Target, ribonuclease VapC from Verrucomicrobiota: MIYFDSAYIAKFYLTEPDSARVKALAEAEGQVCCSIVGRVEVAQVFHRKFREDQVNREEARALFDQFDADCAAGLWTWLPLTHELAIEAAGAFRGLAPELALRTADAIHLASAKQHGLRAVFTNDSRMLAAAGAFKLGGKSI

Starting minibinder, 63 residues: MTAEEKLEQLFRNFEKSLYIRELAFERAGGDTAKAEQVGDDVYASFRFYLRKAIQIIEEDARQ

This is the structural model for those sequences.
């Protein structure tokens, strides 16, 4: 099982230069997990692409529909956002180095990966990569 | 859902992904590099969906 952030999951639906490599990694690992907050973030990515005219209305509808269908088919393992997880994510900021500009959703991703025994988080986000060690995780990019 | 129903859902999901890729190909507008990228993306999607189908079959066989 491998942990992807929402941007890595979104690459399954958007044809980006690294999409094929991300999919090959997921295929090799066989099961991809992400915090349930990432399900919301993927939808936000599709909406942003539409707002920025990178996809038209028909394309945006197709992205939302395919993503919803994949979720219903169990393609993604969504990890729950529990009260206990929120407490751990919030607590991580107490000792976080001041130069680390970790956002709320980023902390939820890192805490979620840690709670479920993942050793790494796959992301291109520099904030998550820099902060992964504070959660006893490896931050990885491909 | 039964294994057969799960497999049918995955097949239809893969078919939907081809529609999205057709739209992306049209948007490429003759750009050869973008068209190749779409093709590589489709192949990688096919492999991932196939892996999921195999897992459904294997899980069903264990029950």
């Amino acid at each position: 099982m491998i942990y992807f952030d929402s941007a890595y999951i979104a690459k399954f639906y958007l044809t980006e230069p690294d999409s094929a490599r991300v999919k090959a990694l997921a295929e090799a690992e066989g099961q991809v997990c992400c915090s349930i907050v990432g399900r919301v973030e993927v939808a936000q990515v599709f909406h942003r692409k539409f707002r920025e005219d990178q996809v038209n209305r028909e394309e945006a509808r197709a992205l939302f529909d395919q993503f919803d269908a994949d979720c219903a088919a169990g393609l993604w393992t969504w990890l729950p956002l529990t009260h206990e997880l929120a407490i751990e994510a919030a607590g991580a900021f107490r000792g976080l180095a001041p130069e680390l500009a970790l956002r709320t959703a980023d902390a939820i991703h890192l805490a979620s990966a840690k709670q479920h025994g993942l050793r790494a988080v796959f992301t291109n986000d520099s904030r998550m990569l820099a902060a992964a060690g504070a959660f006893k995780l490896g931050g990885k990019s491909i | 859902m039964t294994a057969e129903e799960k497999l049918e859902q995955l097949f239809r999901n893969f078919e939907k992904s081809l529609y999205i890729r057709e739209l992306a190909f049209e948007r490429a507008g003759g750009d050869t590099a973008k068209a190749e990228q779409v093709g590589d993306d489709v192949y990688a999607s096919f492999r991932f969906y196939l892996r999921k189908a195999i897992q459904i079959i294997e899980e069903d066989a264990r029950q």

Binder helix 1 lay along the target helix running from Glu58 to Ala73. Binder helix 2 crossed the target's Thr15 loop, the helix bearing Lys23 and Glu27, and a hydrophobic patch around Phe12 and Leu75. Every structure and binding outcome described here was computed rather than measured. Each variant was made from, and compared with, the best design so far, called the template.

## Variant 1

The p.Asp41Ile variant showed essentially unchanged predicted binding. On helix 2, Asp41 had hydrogen-bonded to target Thr15 and formed a salt bridge with target Lys23. Isoleucine packed against both, plus target Ser19 and Ala20, so nonpolar contact may have offset the lost polar bonds.

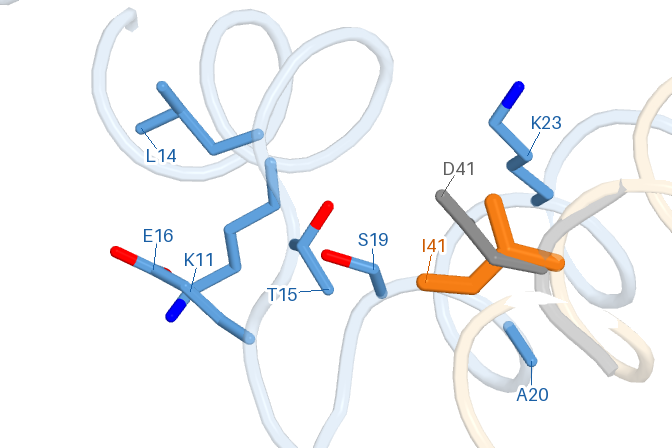
p.Asp41Ile near target Thr15, Ser19, Ala20 and Lys23, with the old side chain gray, the new one orange and target residues blue. Dashes in these pictures mark polar contacts in a single prediction; the description keeps to bonds found in a majority of the models.

## Variant 2

Introducing p.Ile20Leu and p.Arg47Lys left predicted affinity about the same. On helix 1, Leu20 covered target Ala62, Leu63 and Gln66 as isoleucine had. Position 47 lost its salt bridge to target Glu27, but binder Arg51 formed one, perhaps compensating.

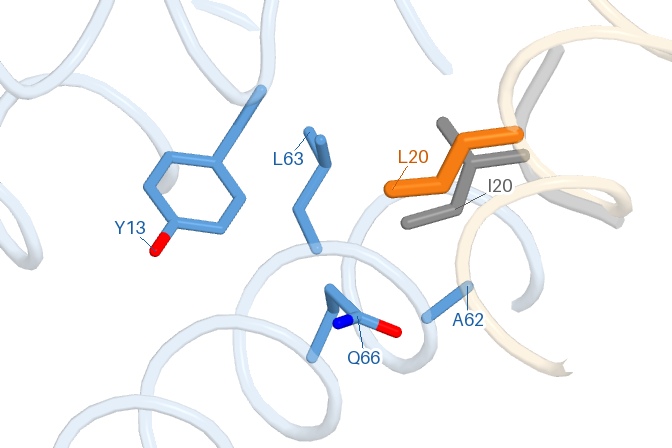
p.Ile20Leu beside target Ala62, Leu63 and Gln66.

## Variant 3

The p.Gln37Leu, p.Phe48Arg variant looked like a worse binder than the template in the predictions, and could not be placed reliably. Gln37 had rested on target Thr15, and Phe48 against target Phe12, Ala26, Glu27 and Leu75. Putting a charge into that largely hydrophobic patch was the likelier cause.

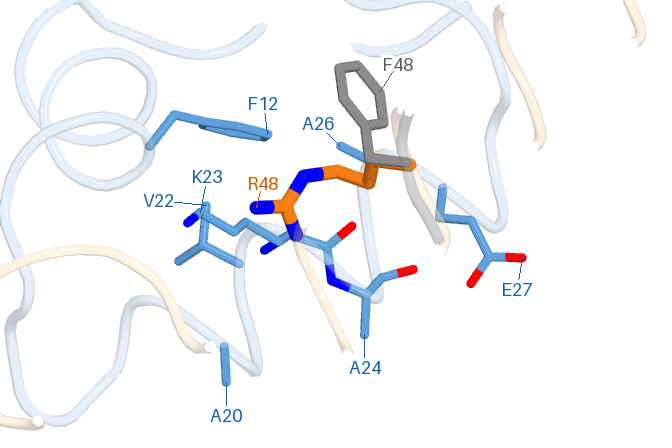
p.Phe48Arg laid onto the template's pose, near target Phe12, Ala26 and Glu27.

## Variant 4

The p.Tyr19Val, p.Arg21Val variant showed little change in modelled binding. Position 19 lost its hydrogen bond to target Glu58 and most of its contact with target Ala62. Position 21 lost hydrogen bonds to the backbone of target Phe12 and Tyr13, but also shed a positive charge close to target Lys23, possibly balancing the losses.

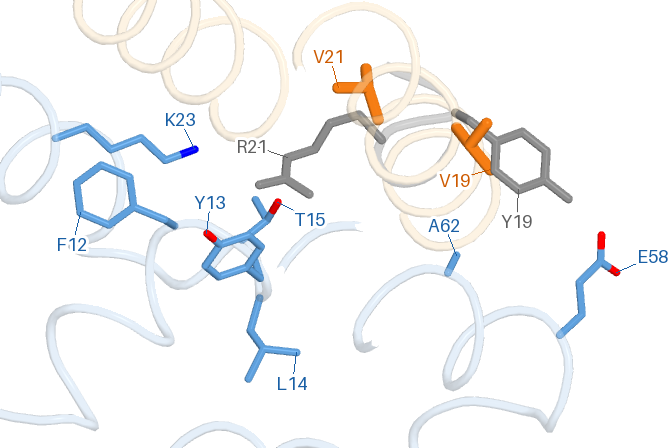
p.Arg21Val and p.Tyr19Val with target Phe12, Tyr13, Lys23, Glu58 and Ala62.

## Variant 5

Introducing p.Ile20Glu and p.Asp41Glu decreased predicted affinity and left the binding mode uncertain. A carboxylate probably suited target Ala62 and Leu63 poorly, though the longer acid at 41 could also have disturbed the bonds to target Thr15 and Lys23.

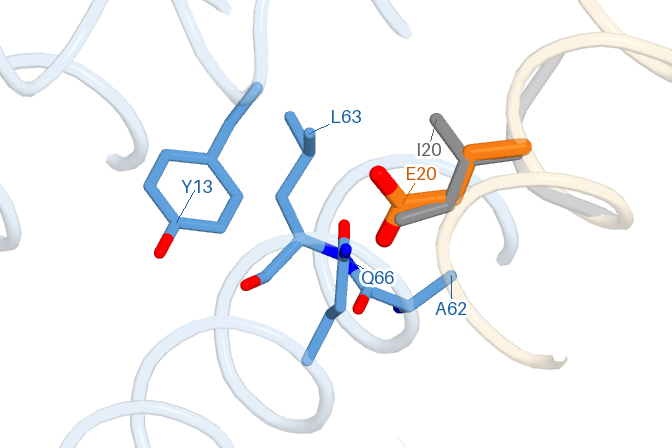
p.Ile20Glu laid onto the template's pose, near target Ala62, Leu63 and Gln66.

## Variant 6

The p.Leu10Gln, p.Gln37Asp variant was computed to be a worse binder than the template. Position 10 only grazed the target before and after, while the shorter Asp37 lost most of the packing on target Thr15. Binder Asn13, Arg21 and Tyr49 also lost contacts, suggesting a disturbance beyond the substituted sites.

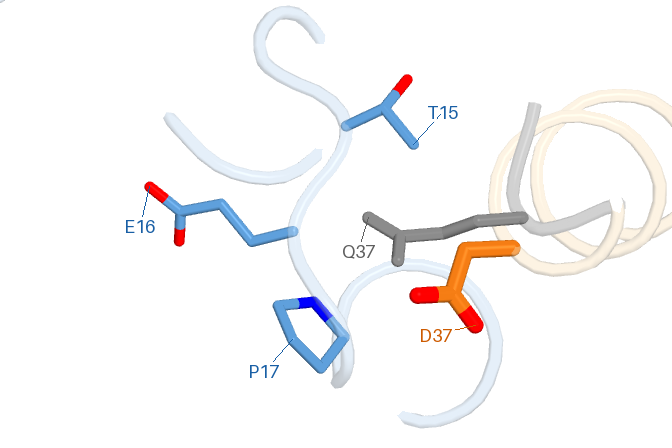
p.Gln37Asp beside target Thr15, Glu16 and Pro17.

## Variant 7

The p.Asn13Ala variant showed improved predicted binding and became the template. Asn13 had hydrogen-bonded to target Asp70 and the backbone of target Ala69; alanine simply packed on Ala69. Binder Lys16 and Ser17 gained packing on target Gln66, although binder Tyr49 lost its hydrogen bond there. The small, helix-favoring residue may have let helix 1 settle closer.

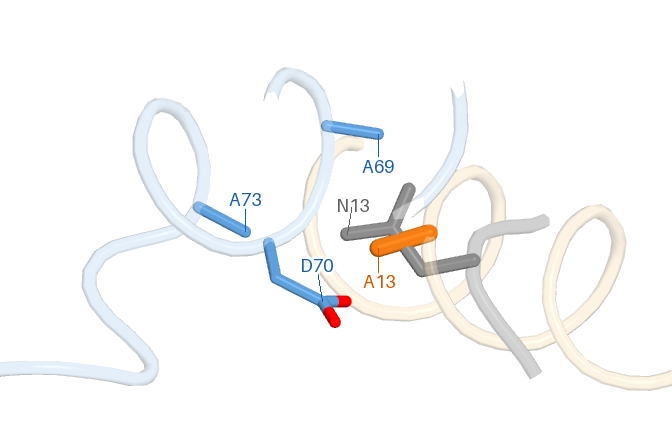
p.Asn13Ala facing target Ala69, Asp70 and Ala73.

## Variant 8

Introducing p.Lys16Ala, p.Tyr19Arg and p.Asp41Thr lowered computed affinity. Ala16 gave up most of the lysine's packing on target Gln66 and Ala69. Arg19 formed a salt bridge with target Glu58 but left target Ala62, while Thr41 lost the salt bridge to target Lys23. No single substitution could be blamed.

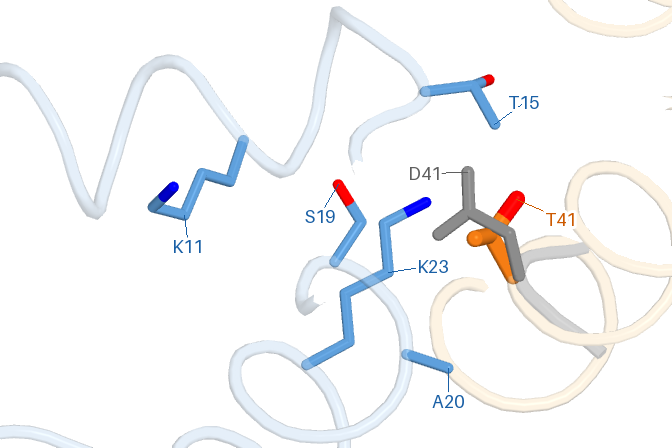
p.Asp41Thr near target Thr15, Ser19, Ala20 and Lys23.

## Variant 9

The p.Asp41Lys, p.Ala44Val variant looked like a weaker binder in the models. Lys41 left target Thr15 and Lys23 for target Tyr13, and Val44 kept target Lys23 but lost target Ala20. Repulsion between the lysines, or added bulk at 44, may have shifted the binder.

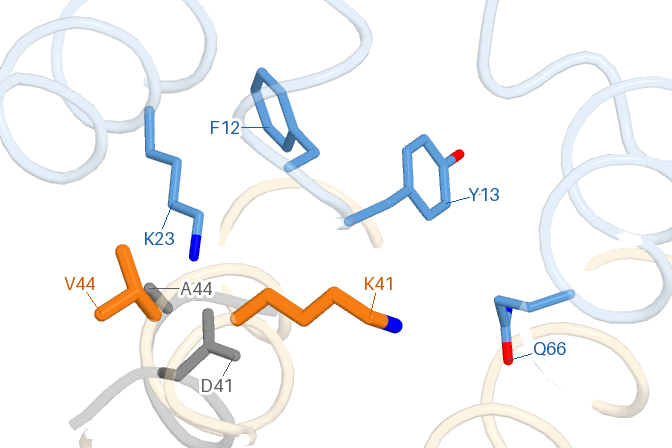
p.Asp41Lys and p.Ala44Val near target Tyr13 and Lys23, with the template laid onto the new pose.

## Variant 10

The p.Ser17Asn, p.Arg51His variant showed reduced predicted binding. Asn17 still packed on target Gln66, while position 51 traded contact with target Gly30 for packing and a backbone hydrogen bond at target Glu27. Binder Asp41 and Ser45 lost packing on target Lys23, which may have outweighed the new bonds.

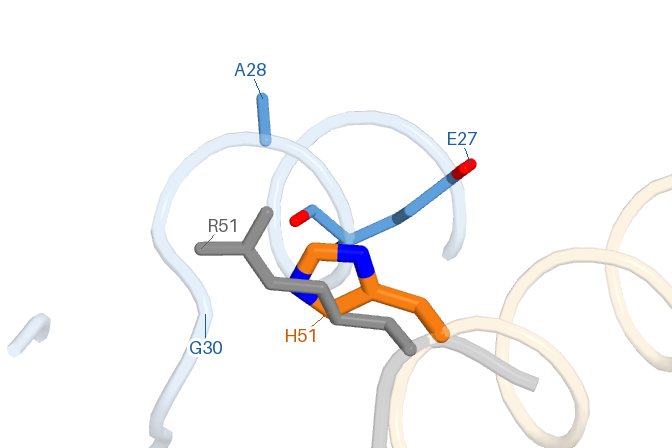
p.Arg51His beside target Glu27 and Gly30.

## Variant 11

Introducing p.Ala13Ile, p.Ser17Ala and p.Ala44Val sharply decreased predicted affinity, and no dependable complex emerged. The original residues had sat against target Ala69, Gln66, and Ala20 and Lys23, respectively. Branched side chains at 13 and 44 plausibly crowded these close approaches.

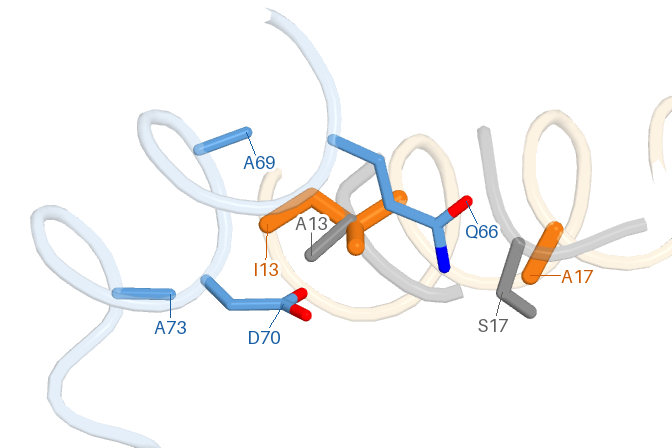
p.Ala13Ile and p.Ser17Ala near target Gln66, Ala69 and Asp70.

## Variant 12

The p.Gln9Arg variant looked neither better nor worse than the template in the predictions. Arginine kept the packing on target Ala73 and exchanged packing on target Ala72 for a hydrogen bond to its backbone, apparently an even trade.

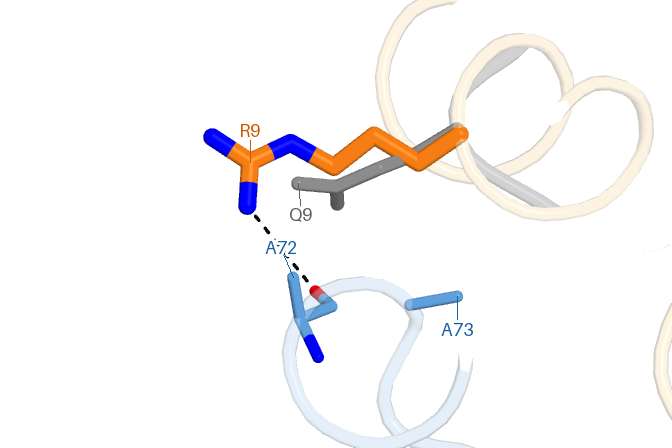
p.Gln9Arg beside target Ala72 and Ala73.

## Variant 13

The p.Tyr19Lys, p.Tyr49Ala variant showed greatly reduced predicted binding, with no reliable placement. Tyr49 had hydrogen-bonded to target Asp70 and packed on target Leu75. Since position 19 had tolerated valine, removing Tyr49 was the stronger suspect, though lysine may have contributed.

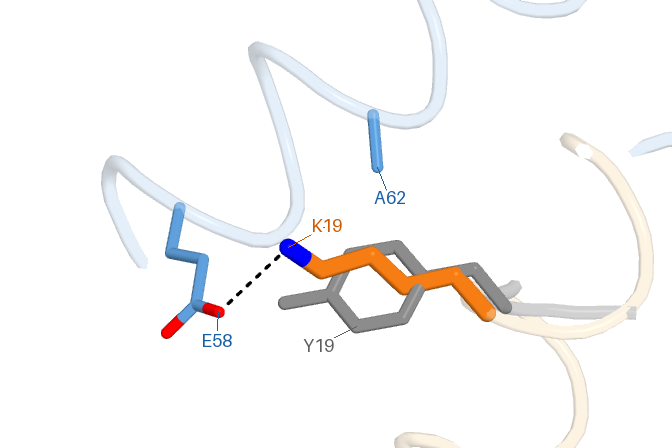
p.Tyr19Lys near target Glu58 and Ala62.

## Variant 14

Introducing p.Tyr19Phe left modelled affinity essentially unchanged. The ring still packed on target Ala62, and the lost hydrogen bond to target Glu58 appeared dispensable.

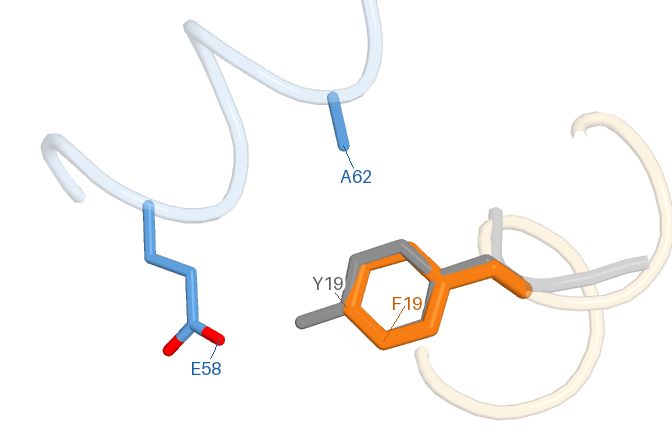
p.Tyr19Phe beside target Glu58 and Ala62.

## Variant 15

The p.Gln37Met, p.Lys52Gln variant was predicted to be a better binder and became the template. Flexible, nonpolar Met37 extended the packing from target Thr15 to Pro17. Position 52 stayed on target Leu75 while its hydrogen bond moved from the backbone of target Gly74 to that of Gly30. Either change could have helped.

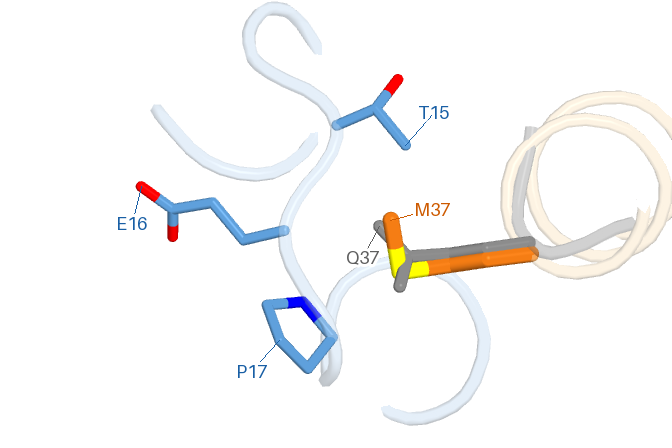
p.Gln37Met against target Thr15, Glu16 and Pro17.

## Variant 16

The p.Gln9Arg, p.Ile20Val variant showed improved computed binding and was carried forward. Arg9 again bonded to the backbone of target Ala72, and Val20 retained target Ala62, Leu63 and Gln66. Binder Lys16, Ser17 and Leu23 gained contacts with target Asp65, Gln66 and Glu58, respectively. Because p.Gln9Arg alone had been neutral on an earlier template, the smaller valine may have allowed a closer fit, but it was never tested alone.

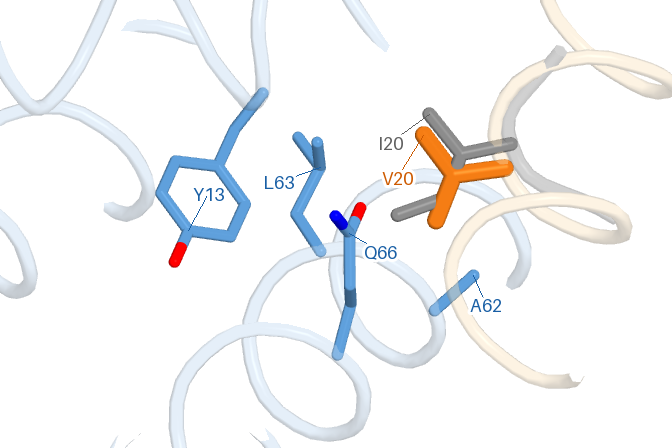
p.Ile20Val against target Ala62, Leu63 and Gln66.

## Variant 17

Introducing p.Arg21His, p.Asp41Ser and p.Ile54Glu increased predicted affinity, and all three were kept. His21 gave up the arginine's contacts with target Phe12 and Tyr13, replacing a like-charge approach to target Lys23 with a hydrogen bond. Ser41 left target Thr15 and exchanged the salt bridge to Lys23 for side-chain and backbone hydrogen bonds. Position 54 made no lasting target contact in either form. A better setting for that lysine was a plausible explanation, though no substitution was isolated.

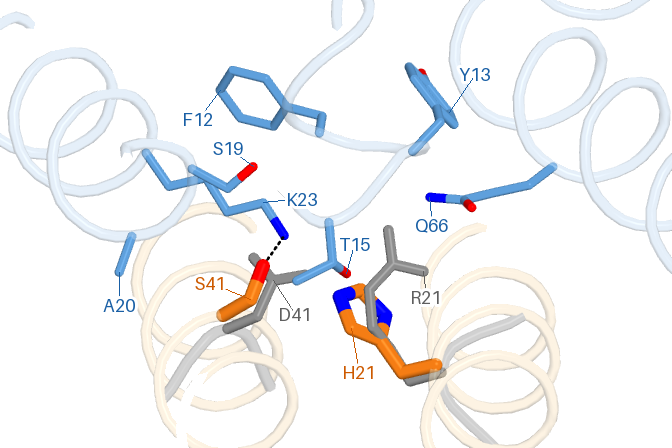
p.Asp41Ser and p.Arg21His with target Phe12, Tyr13, Thr15 and Lys23.

## Final design

Variant 17 was the best overall, with a confidently modelled interface and far better predicted binding than the start. It carried p.Gln9Arg, p.Asn13Ala, p.Ile20Val, p.Arg21His, p.Gln37Met, p.Asp41Ser, p.Lys52Gln and p.Ile54Glu.

Final sequence: MTAEEKLERLFRAFEKSLYVHELAFERAGGDTAKAEMVGDSVYASFRFYLRQAEQIIEEDARQ

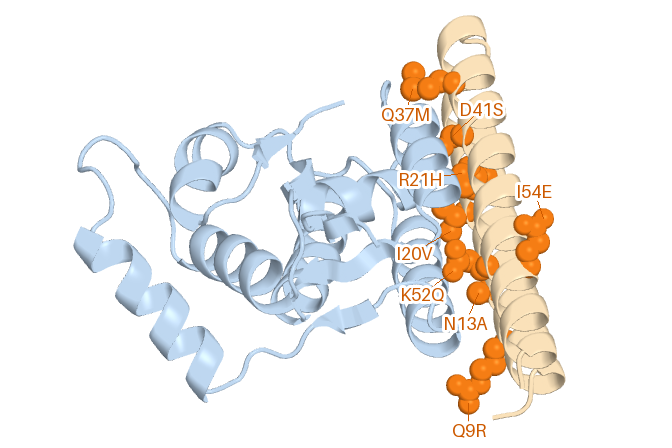
The final complex, with the target pale blue, the binder pale orange and side chains that differ from the start as orange spheres.

## What the target wanted

On binder helix 1, the predictions favored alanine at 13 against target Ala69 and a compact aliphatic residue at 20 against target Ala62 and Leu63, with Lys16 and Ser17 meeting target Gln66. On helix 2, they favored keeping Phe48 and Tyr49 at the target's Leu75 patch and Ala44 small, with methionine at 37 over the target's Thr15 loop and glutamine at 52 toward target Gly30. Around target Lys23, the best design placed neutral hydrogen-bonding partners at binder positions 21, 41 and 45. Neither a salt bridge from 41 nor a hydroxyl at 19 appeared necessary.

The predictions disfavored variants with charges at binder positions 20 or 48, lysine at 41, aspartate at 37, branched residues at 13 or 44, or Tyr49 removed. Each came with other substitutions, so these cautions remained inferences.